# Minibinder design against a Kitasatospora TnsA-like endonuclease subunit

The target was the TnsA-like heteromeric transposase endonuclease subunit from Kitasatospora.

Target sequence: MRATRTRTLQPLPHTPAPLFLRYYDATGTEHLVPAADATTVPFEDCLPARDLPSYPGIRHTPGSYWAACCDAVLDYESYLESKWMRLLDFDHQVKALSAQPFLFEGADRSGKWRHTPDLFVRRTDGSALLLDVKNPLRIQTPRVLHQARRTASACELMGWDYQMVGEPDPQLWATVEWLGGYRRPLNATADLIGPLLDLATDPVPIGALVSFLDPELARPVVYHLMWHHRLRFDLTRPLRDHTPVWTAHRGNTP

Starting minibinder: MSEEQIQALIAKAIARLKEMGIDVSEDDLNIKIFPFKPDPDSDDIDYTLAVRDKKTGKSRLLRFS

Computed backbone of the complex, before any changes:
């Protein structure tokens, strides 16, 4: 009995589009790896993946941001990038972030393409987010959208989330910008942490909490505890002295 | 807040302290009153009183609806 030839013709497998990541590891060593081999790379620890300028002149970055979540200094190229660094640093689910983590080097039917994403984010659950920050006026241009689609497809292959973002919500930004001034480790006032947390097991207004001790000393500590998620509050409303704060409950139930 | 509301809250604080075994008069206390909305979508206002005993220096937070 012969095997039948009535089966549908099997198509040839699609050859995957080539995709490589070029990066500098934490020691400054350059790597170029296929995307399939890069899924375990700690991009949160990588140095910025930039081409050195070839023209005579001083390249000037607009500034630096110290990320409290991972004790890292990140250079940003725009004020909008610095906003997103602060928002991510505040995010309870963010373990670490790095700027310009690698260069994508790919090819598709439109030709070769290269892209340096703005931020790599490592979450506390081990997942990753790749973030591109764009001027809101440019997000909808065909070229920007095409690059975003290429990057999103690359992230899907890597098992990463991808976002292209513009301006953050103004209320969220106002709160995070304010609290961010208090993110650094405490020194002489660290002894106030325990007493302040003990007073906030039920919701209590910020004004009442700071008045319990010396307000000039306690107020910065309350904001510090809010930044570090030791005190919870409603992020959707402006911070005021009547804003209730309370101690964080245990996070997830096992 | 009216003076009448303030005095009512102070009286409530002294009564609660008495229930806790602490017998004090208003003159023994430094009191600050903080109105707040525990639910921003409700019209309900709660009051937190920061109460310091002048003699002992001990402080408490007391909450009233």

Every structure and binding effect described here was predicted by computer, not measured.

## Binder strands 3 and 1

L61F, in the binder's third strand, underperformed in silico against the starting design, which served as the reference. Neither had a reliably modelled position on the target, so the cost of the larger aromatic side chain could not be traced to any contact.

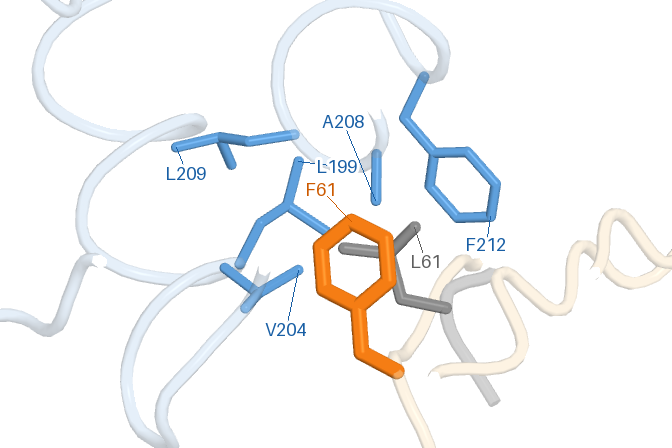
L61F near target L199, V204, A208, L209 and F212, with the old side chain in gray, the new one in orange and target residues in blue. These views use one predicted model apiece and draw its polar contacts as dashes; the description keeps to bonds found in a majority of the models.

With L61M, the modelled interaction got weaker. Methionine kept the position hydrophobic while making it more flexible, but the binder's placement remained uncertain.

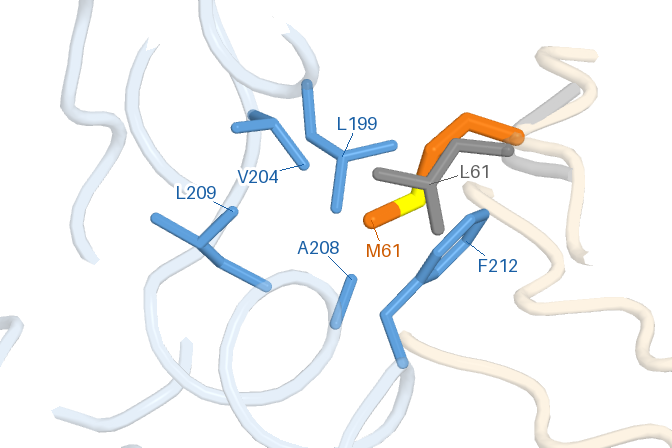
L61M with target L199, V204, A208, L209 and F212.

R60I, one position earlier, performed about as well as the reference in silico and was not kept. Trading a positive charge for a branched hydrocarbon left the binding mode unresolved.

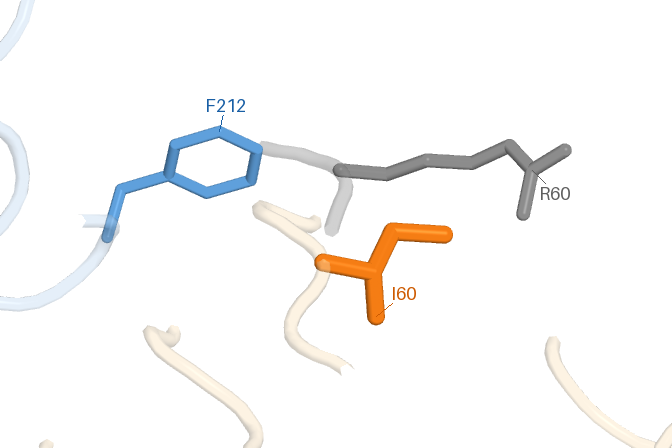
R60I beside target F212.

The first-strand substitution K32M weakened the modelled interaction. It also removed a positive charge, but there were no dependable contacts, before or after, to explain the result.

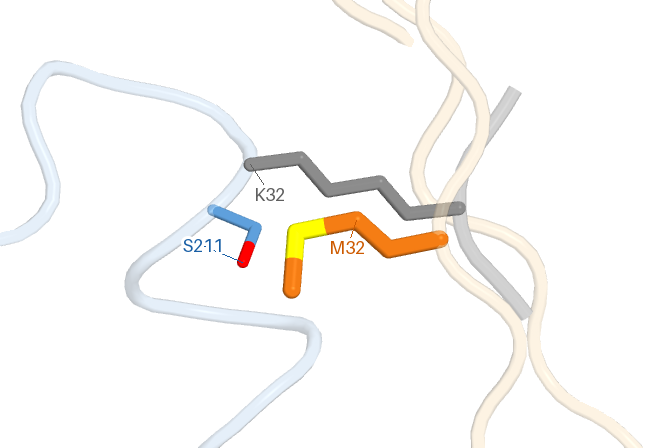
K32M beside target S211.

L61I underperformed in silico. Isoleucine matches leucine in size, branches closer to the backbone and generally suits strands, yet the complex stayed poorly defined.

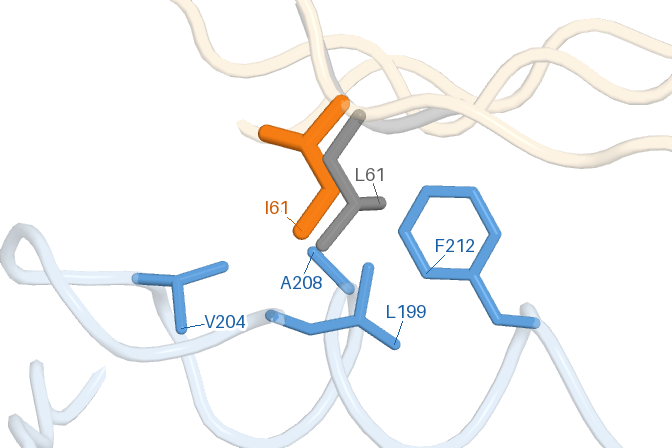
L61I with target L199, V204, A208 and F212.

The modelled interaction was also weaker with L61N, which put a polar amide in place of the leucine and again gave no trustworthy pose. Aromatic, flexible, branched and polar replacements had all fallen short of leucine, for reasons these uncertain structures could not show.

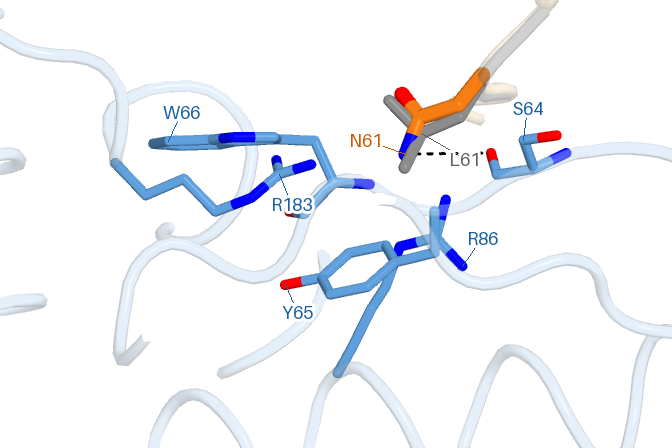
L61N with target S64, Y65, W66, R86 and R183, the old binder laid onto the new pose.

## Strand 1, its adjoining loop and strand 2

P35A outperformed the reference in silico and took its place. The binder now had a credible position on the target, although A35 itself only grazed target H242. Proline lacks a backbone NH and restricts backbone angles, so removing it may have let the first strand take a better shape. That would have helped its neighbours, such as F36, which lay against target R237, H242 and P244.

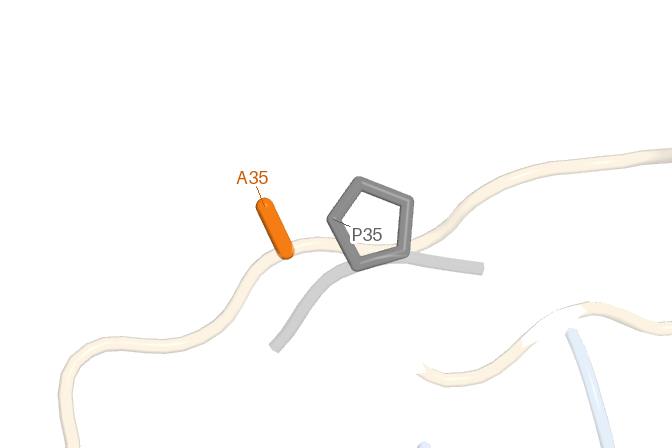
P35A, with no target residue close enough to be drawn.

Made on this new reference, P38S weakened the modelled interaction. The backbone of binder P38 had formed a hydrogen bond to target R237, and with serine the pose became unreliable. Serine can offer the same backbone carbonyl, so the proline's contribution was probably to hold the loop in shape.

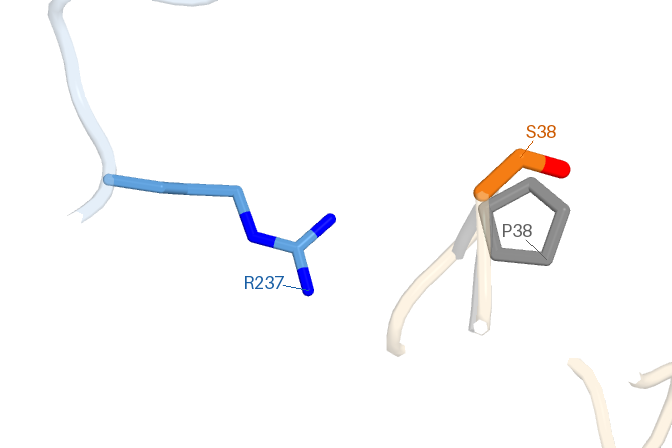
P38S beside target R237.

K32M, now tried alongside A35, underperformed by a wide margin in silico. The lysine had only brushed target S211, yet the methionine variant could no longer be placed with confidence. So light a contact did not account for so large a loss.

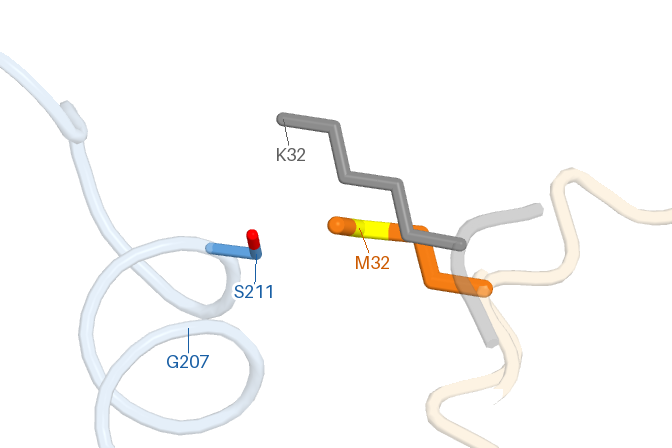
K32M with target G207 and S211.

R52L, in the second strand, made the modelled interaction far weaker. Binder R52 had donated a hydrogen bond to the backbone of target S211, near the end of a helix, where exposed carbonyls welcome a positively charged donor. A leucine side chain cannot make that bond, which plausibly explained why the defined pose disappeared.

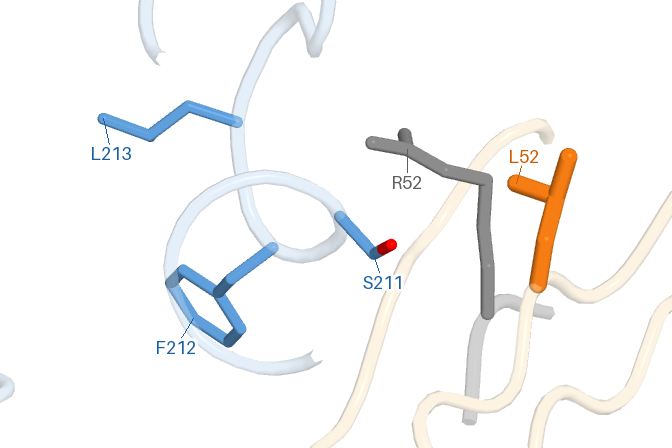
R52L with target S211, F212 and L213.

The double substitution P40D/R60K underperformed in silico. In the reference, binder P40 rested against target R237 and binder R60 lay at the fringe of target F212, whereas the variant had no dependable pose. An aspartate might have paired with the target's arginine, but no such benefit appeared. Loss of a loop proline was a possible cause, though the two changes were not separated.

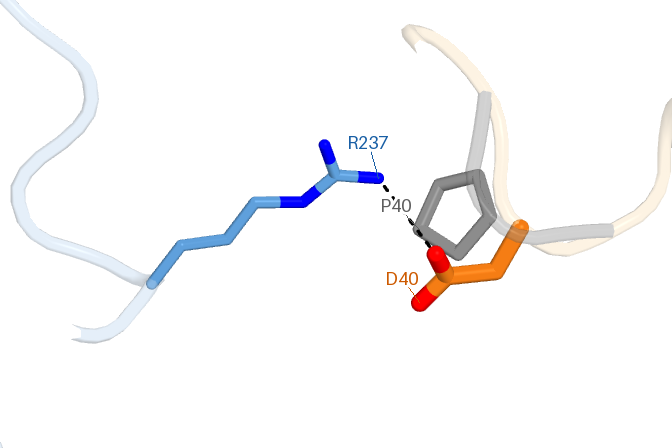
P40D beside target R237.

With F36W, the modelled interaction became far stronger, and the variant became the reference. The phenylalanine had contacted target R237, H242 and P244. Tryptophan kept the latter two, left R237 and reached target P203 and P205. Proline rings stack well against aromatic faces, so the broader indole probably covered this patch more fully.

The rest of the interface shifted too. Binder T48 gained contact with target A208, binder F34 left target D241, and the backbones of binder K37 and P38 lost their hydrogen bonds to target R237. Those bonds were evidently dispensable once the tryptophan was present.

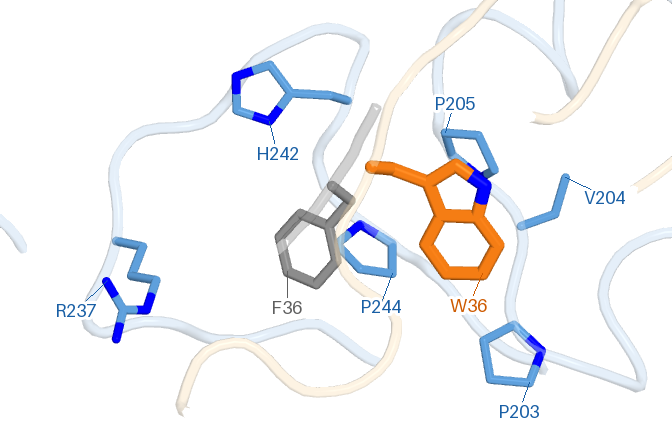
F36W with target P203, V204, P205, R237, H242 and P244.

## Strands 2 and 3, facing target residues 199–213

S59P left the modelled interaction essentially unchanged and was not adopted. The serine had both touched target F212 and hydrogen-bonded to its backbone. Proline kept only the nonpolar contact, while binder F34 returned to target D241. Either the hydrogen bond was worth little or the new packing offset its loss.

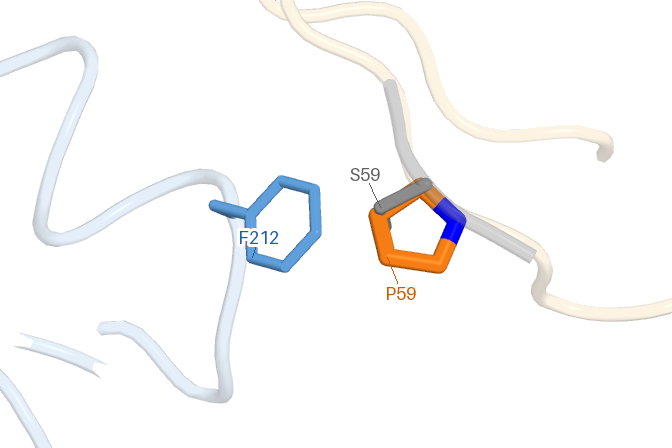
S59P beside target F212.

S59P/R60Y outperformed the reference in silico, and both substitutions were carried forward. Binder P59 again sat against target F212, and binder F34 again met target D241. The contact with target A208 passed from binder T48 to A50.

Because S59P alone had been neutral, the gain pointed to R60Y, at least in the company of P59. The tyrosine merely skimmed target F212, as the arginine had, so its own contacts did not explain the improvement. It may have acted indirectly by adjusting how the binder's sheet sat.

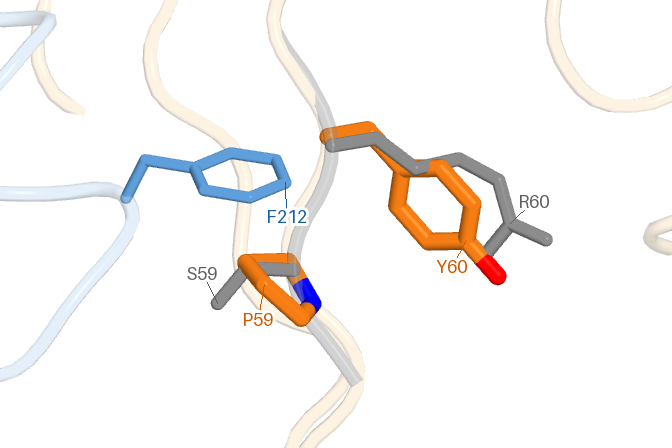
S59P/R60Y beside target F212.

R52I/L61I made the modelled interaction much weaker. Binder R52 had been hydrogen-bonding to the backbone of target S211, F212 and L213, whereas isoleucine offered only nonpolar contact with F212. At binder position 61, isoleucine kept target F212 but exchanged A208 for L199 and V204. Binder P40, A50 and P59 gained contacts with target R237, F212 and L199, respectively, and binder F34 lost target D241.

The added packing did not rescue the variant. Losing the arginine's hydrogen bonds was a likely cause, consistent with R52L, but L61I had also been unfavorable in the starting design and could have shared the responsibility.

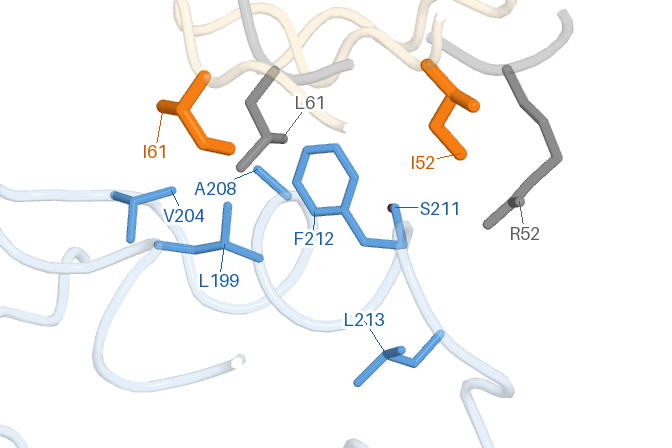
R52I/L61I with target L199, V204, A208, S211, F212 and L213.

T48V/R63A underperformed heavily in silico. Valine, similar in shape to threonine but without the hydroxyl, kept the contact with target P205 and added A208. Binder R63 had lightly touched target D202 and P203, and alanine made no lasting contact. Elsewhere, binder F34 moved from target P205 and D241 toward S211, and binder A50 lost target A208. Binder W36 picked up target V204, and binder P40 met target R237.

The loss may have come from this disturbed packing, or from removing a positive charge near the acidic target D202. Neither substitution was tested alone.

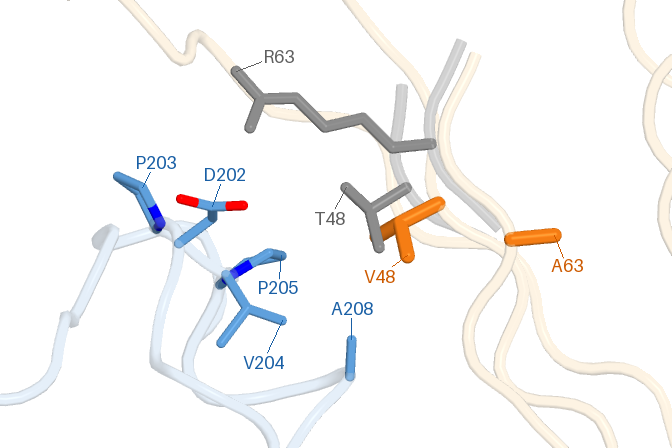
T48V/R63A with target D202, P203, V204, P205 and A208.

With T48Y/P59Q, the modelled interaction was far weaker. Binder T48 and P59 had fitted against target P205 and F212, respectively, and the variant lost any well-defined placement. Tyrosine may have been too bulky for a spot already shared with binder F34 and W36, or the longer, polar glutamine may have suited the target's aromatic ring poorly. The paired result could not distinguish between these explanations.

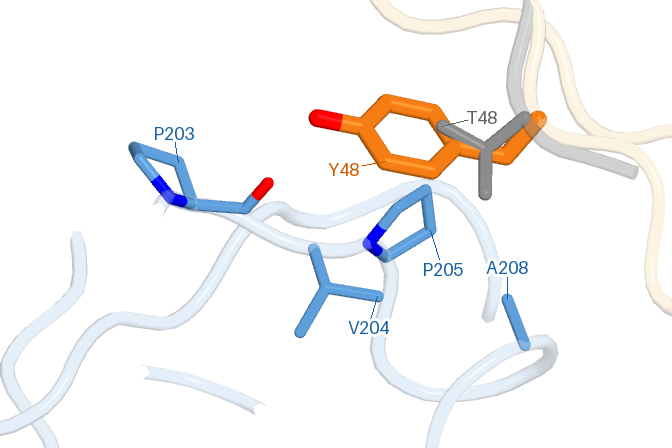
T48Y with target P203, V204, P205 and A208, the variant laid onto the earlier design's pose.

## The interface as a whole

The best design overall carried P35A/F36W/S59P/R60Y. It far outperformed the starting design in silico and had a confidently predicted interface.

Final minibinder: MSEEQIQALIAKAIARLKEMGIDVSEDDLNIKIFAWKPDPDSDDIDYTLAVRDKKTGKPYLLRFS

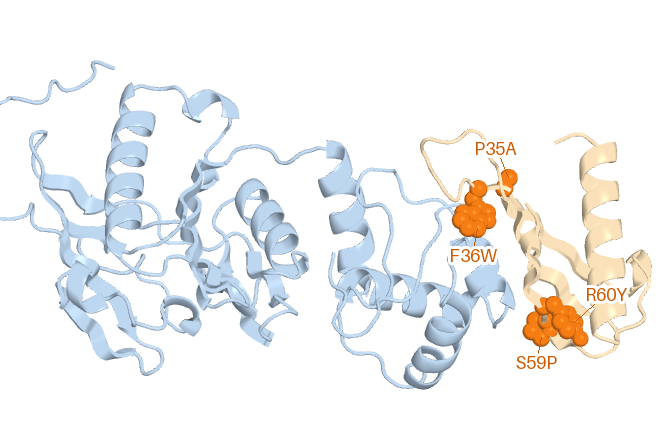
The final complex, with the target in pale blue, the binder in pale orange and side chains that differ from the start as orange spheres.

The predictions favored a binder sheet covering the target's proline-rich patch and the neighbouring helix. A large aromatic at binder position 36 gave the clearest gain, with tryptophan spanning target P203, P205 and P244. Beside it, binder F34 covered target P205, G207, A208 and D241. Compact side chains filled in next to these rings, with binder T48 against target P205 and binder A50 against target A208.

Toward the end of the helix, the predictions favored a hydrogen-bond donor surrounded by nonpolar packing. Binder R52 engaged the backbone of target S211, F212 and L213, while binder L61 lay across target A208 and F212. Binder position 59 also met target F212, where serine and proline did about equally well. Alanine at binder position 35 and tyrosine at 60, the latter tested only with P59, were preferred despite little direct contact.

The predictions argued against proline at binder position 35, aliphatic replacements for R52, methionine in place of K32 and the tested alternatives to L61. Replacing the binder's loop prolines also looked unfavorable, although P38 was tested only before W36 was introduced and P40 only in a pair. The evidence for keeping binder T48 and R63 likewise came from paired substitutions. Extra hydrophobic contact was not enough to raise predicted binding in variants that also gave up R52 or R63.